Mutating a minibinder against phosphoribosyl-dephospho-CoA transferase

The target is phosphoribosyl-dephospho-CoA transferase from Nitrobacteraceae, and the sequence used here may cover just one domain.

Target sequence: MSDPLIPLPLRPHDLLWIDEPRTLISDSSTPAWVFAALDAAPVVVVRRGRAAAGLIPVGIRGAARCERFAGAISVGSVTKRINPSDLLIARHEPSAARFAAIPALRGFSAVEAAWSELRLPWGPVGSVGFELATGIPAATVSSDLDLVIYAVSPLSERDGGALLQSVDAVDGVADIQVETPQGCFSLREYCDGRSLRRRLKTCDGSRLVRDPWSITEGDLQ

The site lies near the C-terminal end of this sequence. It includes a loop bearing S195 and R197, a strand bearing R199 and K201, and a further strand segment from S206 to L208. It thus offers positive charges, hydrogen-bonding groups and some hydrophobic surface.

The starting binder is a helical protein of 64 residues: MREELKKIIKARDLDGLLEFSEKYFGKQPAEFLDMVGYQWDNGEVKMEEIVKLAKKLKKEREAQ

The predicted pose of the binder on its target:
Amino acid sequence: MSDPLIPLPLRPHDLLWIDEPRTLISDSSTPAWVFAALDAAPVVVVRRGRAAAGLIPVGIRGAARCERFAGAISVGSVTKRINPSDLLIARHEPSAARFAAIPALRGFSAVEAAWSELRLPWGPVGSVGFELATGIPAATVSSDLDLVIYAVSPLSERDGGALLQSVDAVDGVADIQVETPQGCFSLREYCDGRSLRRRLKTCDGSRLVRDPWSITEGDLQ
Amino acid sequence: MREELKKIIKARDLDGLLEFSEKYFGKQPAEFLDMVGYQWDNGEVKMEEIVKLAKKLKKEREAQ
């Protein structure tokens, strides 16, 4: 059941190195590009969702933007884990040439400066997160900068708004997700103020909830 | 149904979407919100797909 080599719990967006890519489990035939991608970099991304006991729901990205594949791997296959927040402490630094060429990499550096006082764990996801974690070029000139903030306890609309405002001038920040123990939501949508409810993505699908940190009985229908 | 839903989707009206779901489905089906949310998140709202799912869910309620 538990794997003593990898601390629990795993979170969506975690990057996992695996030792047996050919054991990838999926509901559909696995395209050849998936195995090619894993041969080049045996790294998968934890997805939100449910899987049978002992399995982790994961995604694999290919070279093209349309190359996304969902599957599952055995907990026992995992040899290394990097959470997005680990990348603030230790990562593969882009070369000066990559930094000059890729707006999303420069954007991450700007966000890191703007959020230097943020006490919540946070980090890059998507292509930027992958590149910083693996050292393998993944971000392109057109890549967005996607970020995650981990908030075990409530983040106020005021504090969330301040975080948004502090990166308002940073080019390419497309998606800022906030992970709660219950699921995740868009920070921009949360701070929008147009609704009493928030769209929370949970393991059981999306919910409209009043409080992303405390789902009530009425919310579960 | 269709025109009501178009107005809600265009406005990104989450409270209206909840009320719509209760009115026509008697509940808040996760698959409906997932479809609407996915299309909003990707900037590609395909109203015919949303309406088709809403009609399916309404028929499922009426069959119970």

On the binder's helix 2, L14 rests against target S195 and L208, D15 hydrogen bonds to target S195, and L18 lies along target R197. On helix 3, L33 covers target R199 and S206 to L208, D34 hydrogen bonds to target S206, and D41 forms salt bridges with target R199 and K201.

All structures and changes in binding described here are computed by a model, not measured. Each trial mutates the binder and is compared with the template, meaning the best design so far.

1. L18H is predicted to be strongly deleterious. In the starting template, this leucine lies against target R197, whose long side chain offers a partly nonpolar surface. Histidine is more polar and differently shaped, so it may fit less well in this setting. The variant has no reliable modelled placement on the target, so its contacts are unknown.

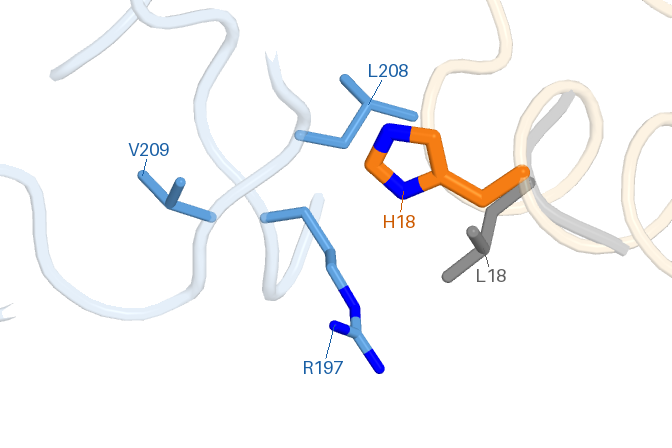
L18H overlaid on the template's pose near target R197, L208 and V209, with the old side chain gray, the new one orange and target residues blue. These views use one predicted model apiece and draw its polar contacts as dashes; the text goes by what most predictions agree on, which may be fewer bonds.

2. R12W has a large deleterious effect on predicted binding. Binder R12 sits in the loop before helix 2 and makes no persistent contact with the target. The tryptophan variant cannot be placed with confidence, and the contacts do not explain why.

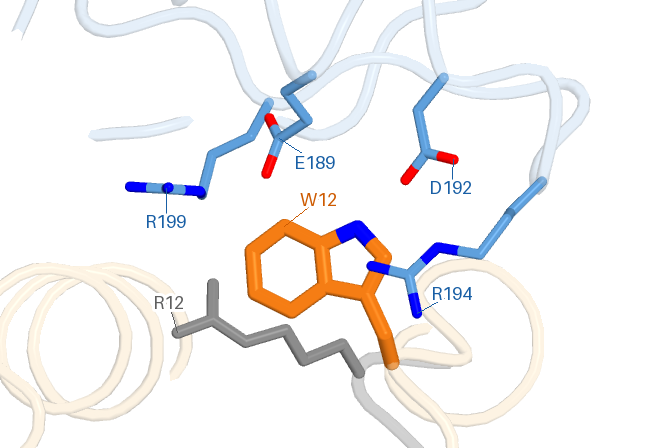
R12W overlaid on the template's pose, with target E189, D192, R194 and R199.

3. The pair A11L+D41N is predicted to be highly deleterious. Binder A11, in helix 1, only grazes target R194, whereas D41 pairs with target R199 and K201. Asparagine removes the charge behind those salt bridges, and leucine adds bulk near the target loop. No dependable complex emerges, and either mutation could be responsible.

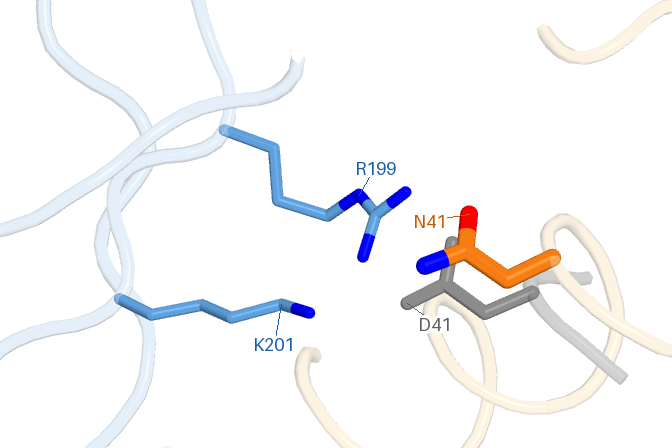
D41N overlaid on the template's pose, with target R199 and K201.

4. For D15S+D34N, the prediction is strongly deleterious. Binder D15 hydrogen bonds to target S195, and D34 to both the side chain and backbone of target S206. The replacements remain polar, but each gives up a negative charge beside a basic surface, and serine has less reach. The variant's binding geometry is uncertain, and the two effects cannot be separated.

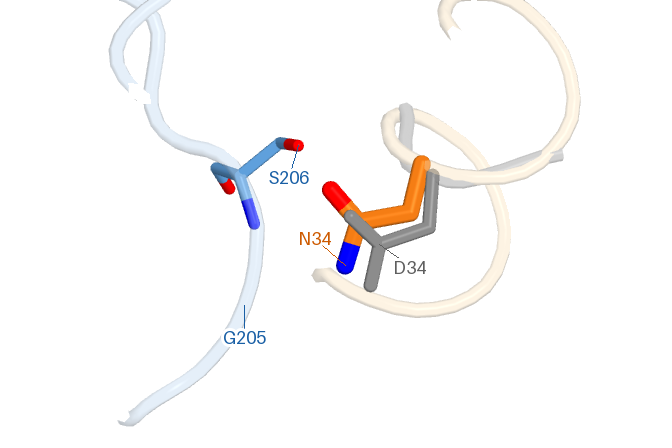
D34N overlaid on the template's pose, with target G205 and S206.

5. E19D is predicted to be very deleterious. Binder E19, in helix 2, has no lasting target contact, and the variant has no trustworthy placement, so contacts offer no explanation. Aspartate favors helices less than glutamate does and might unsettle this one. The starting design remains the template.

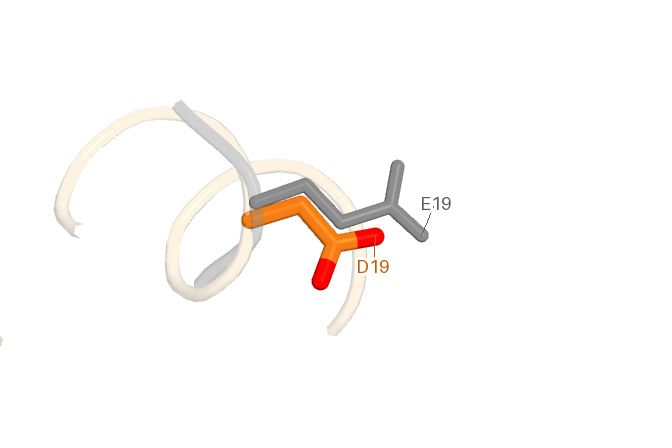
E19D overlaid on the template's pose, with no target residue near enough to draw.

6. E22I+K55E is predicted to be strongly beneficial. Binder E22, in helix 2, has no regular partner on the target, while the nonpolar I22 brushes target Q221. Position 55, in helix 4, makes no sustained contact as either residue. Elsewhere, binder L14 gains packing against target E189 and R198, and D15 loses its hydrogen bond to target S195 but settles against L196. The gain may reflect a reseating of helix 2, though neither mutation can be credited alone. Both enter the template.

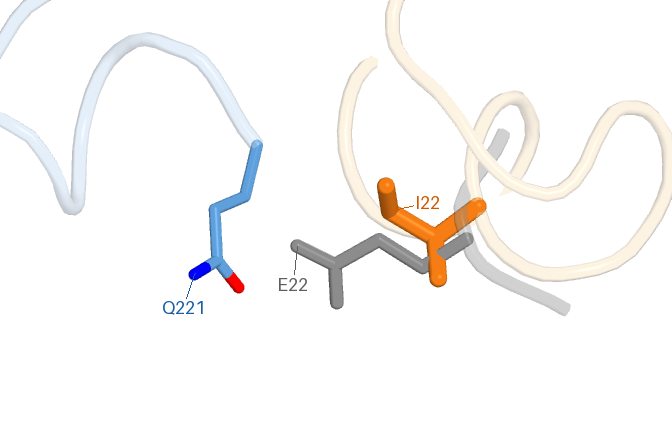
E22I, with target Q221.

7. G37W comes out as severely deleterious in the prediction. Binder G37, in helix 3, lies just within reach of target R199. Tryptophan probably needs more room than this spot allows, although the modelled complex is too uncertain to confirm a clash.

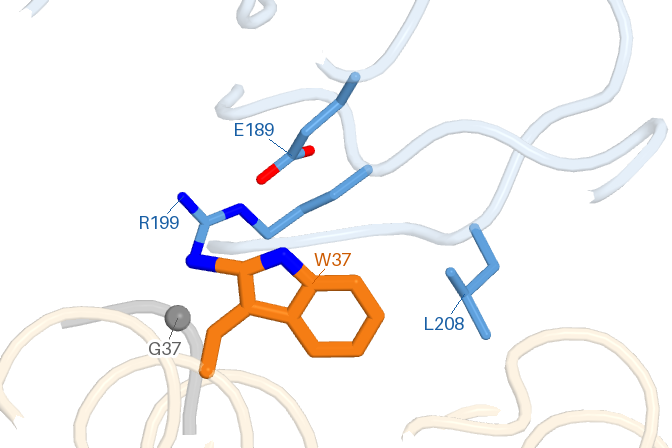
G37W, with target E189, R199 and L208.

8. Q28D is predicted to be deleterious. From the loop between helices 2 and 3, binder Q28 hydrogen bonds to the backbone of target L208 and D219 and also leans on L208. Aspartate, which is shorter and lacks the amide donor, contacts target L220 instead. Binder D15 gains a salt bridge to target R197, P29 meets target L208, and R12 is no longer close to the like charge of target R199, while L14 loses contact with target E189. The gains apparently do not make up for the lost backbone bonds.

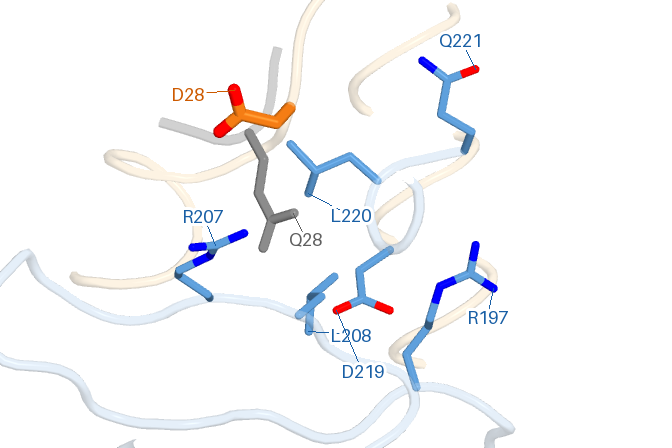
Q28D, with target R197, L208, D219 and L220 among the surrounding residues.

9. A large deleterious effect is predicted for A30Y. Binder A30, early in helix 3, makes light contact with target D204, G205 and S206. A rigid aromatic ring may be hard to accommodate against this turn, but the variant yields no reliable complex to inspect.

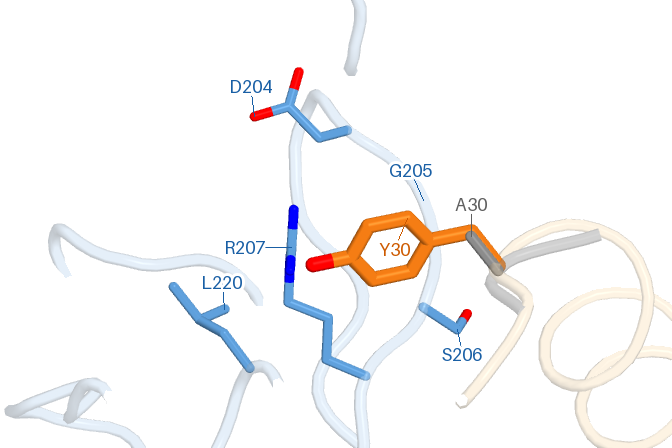
A30Y overlaid on the template's pose, with target D204 to R207 and L220.

10. A30R is predicted to be deleterious. In place of alanine's light contacts, arginine hydrogen bonds to the backbone of target D204, but it also brings a positive charge near target R207. Its flexibility may explain why it costs less than tyrosine, while repulsion or bulk may outweigh the new bond. The template keeps alanine.

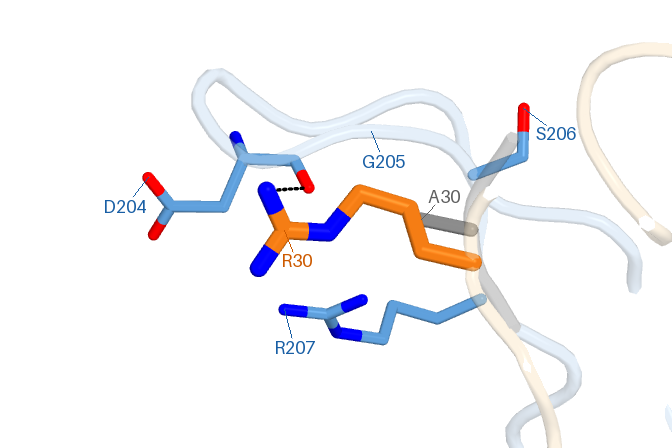
A30R, with target D204, G205, S206 and R207.

11. W40Y is predicted to be beneficial. Binder W40, in helix 3, rests against target R199, whereas tyrosine only skims target E189 and R199. A smaller ring with a hydroxyl may suit these charged neighbors, though the lighter contacts alone do not account for the gain. Y40 joins the template.

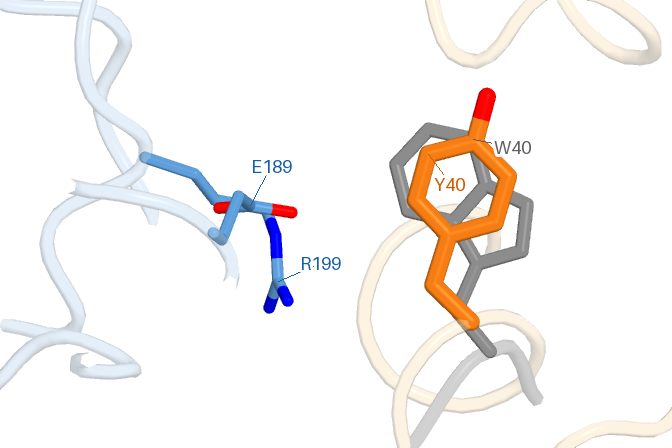
W40Y, with target E189 and R199.

12. D15T has a strongly deleterious predicted effect. In the current template, binder D15 nestles against target S195 and L196 and hydrogen bonds to the backbone of L196 and R197. A carboxylate is well suited to accepting bonds from backbone amides, a role that neutral, branched threonine probably cannot fill. The variant's position on the target is unresolved.

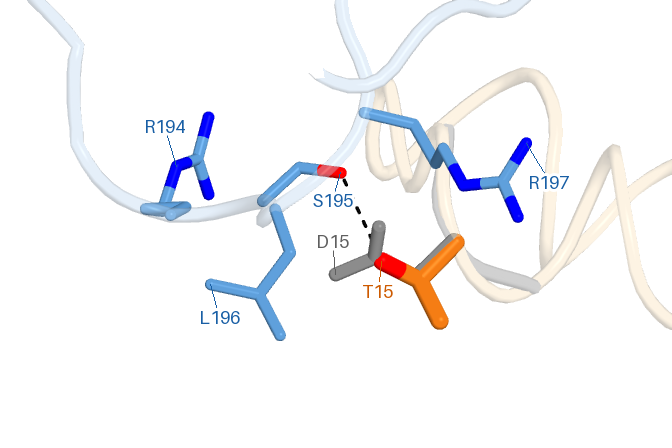
D15T, with target R194, S195, L196 and R197.

13. L18H, made on the current template, is predicted to be beneficial. Leucine simply lies against target R197. Histidine keeps that packing, hydrogen bonds to R197, contacts target L208 and bonds to the backbone of target Q221. Binder L14 also shifts its packing from target S195 to R197, and Q28 gains packing against target L208. The same mutation is strongly deleterious in the prediction of trial 1, whose template lacks E22I, K55E and W40Y. Some combination of these presumably positions histidine where its polar groups find partners. H18 is carried forward.

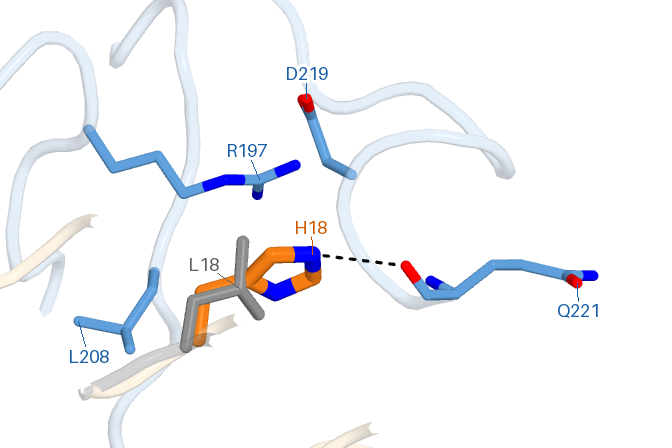
L18H, with target R197, L208, D219 and Q221.

14. D34Q is predicted to be highly deleterious. Binder D34 holds target S206 through hydrogen bonds to its side chain and backbone. Glutamine is longer and uncharged, so it probably cannot reproduce this arrangement, and no convincing complex is obtained. Unlike trial 4, this variant isolates position 34.

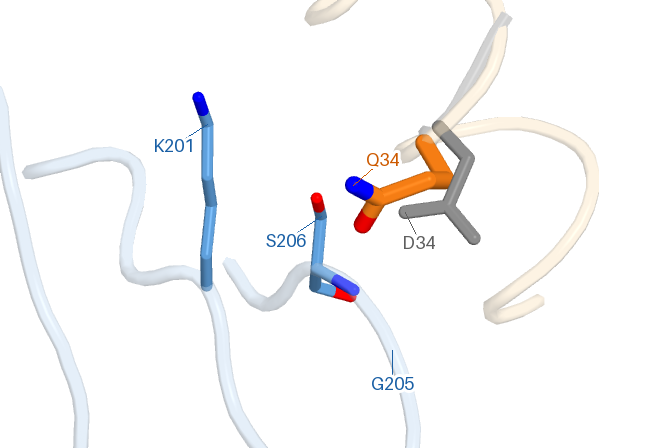
D34Q overlaid on the template's pose, with target K201, G205 and S206.

15. Q28D, now alongside H18 and Y40, is predicted to be deleterious. Glutamine's bonds to the backbone of target L208 and D219 disappear, leaving aspartate in only faint contact with L208. Binder L17 also loses its packing on target L208. Binder D15 gains a salt bridge to target R197 and L33 gains contact with target R199, but as in trial 8 the backbone bonds seem to matter more. The template keeps Q28.

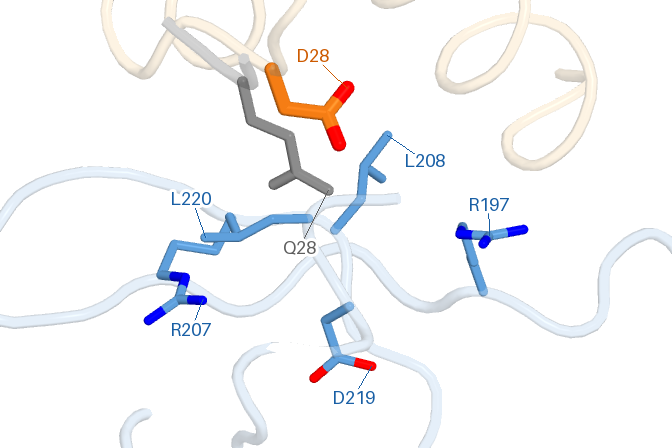
Q28D, with target R197, R207, L208, D219 and L220.

The best design of the series is that of trial 13, which carries L18H+E22I+W40Y+K55E and is predicted to bind far better than the start, with a confidently modelled interface.

Final sequence: MREELKKIIKARDLDGLHEFSIKYFGKQPAEFLDMVGYQYDNGEVKMEEIVKLAEKLKKEREAQ

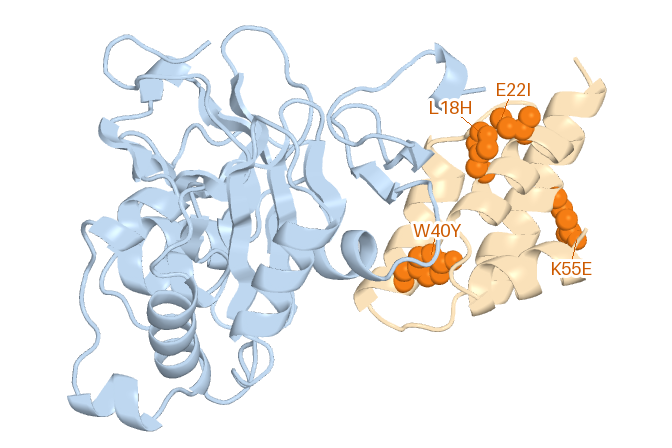
The whole final complex, with the target pale blue, the binder pale orange and the side chains that differ from the start as orange spheres.

Against this target, the predictions favor a hydrophobic center surrounded by well-placed polar groups. Binder L14, L17 and L33 gather around target L208. Aspartates suit the basic surroundings: D15 bonds to the backbone of target L196 and R197, D34 holds target S206, and D41 pairs with target R199 and K201, although D41 is tested only in a double mutant. Position 28 favors glutamine, which reaches the backbone of target L208 and D219.

Tyrosine is preferred to tryptophan at binder position 40, and in the final model it rests against target R199, as I22 does against target Q221. The support for I22 and E55 applies to them as a pair. Histidine at 18 links target R197 and Q221, but it is favored only in the template that already holds the other three mutations.

The predictions argue against bulky residues at binder positions 12, 30 and 37, a positive charge beside target R207, neutral replacements for the interface aspartates, and aspartate at 19 or 28.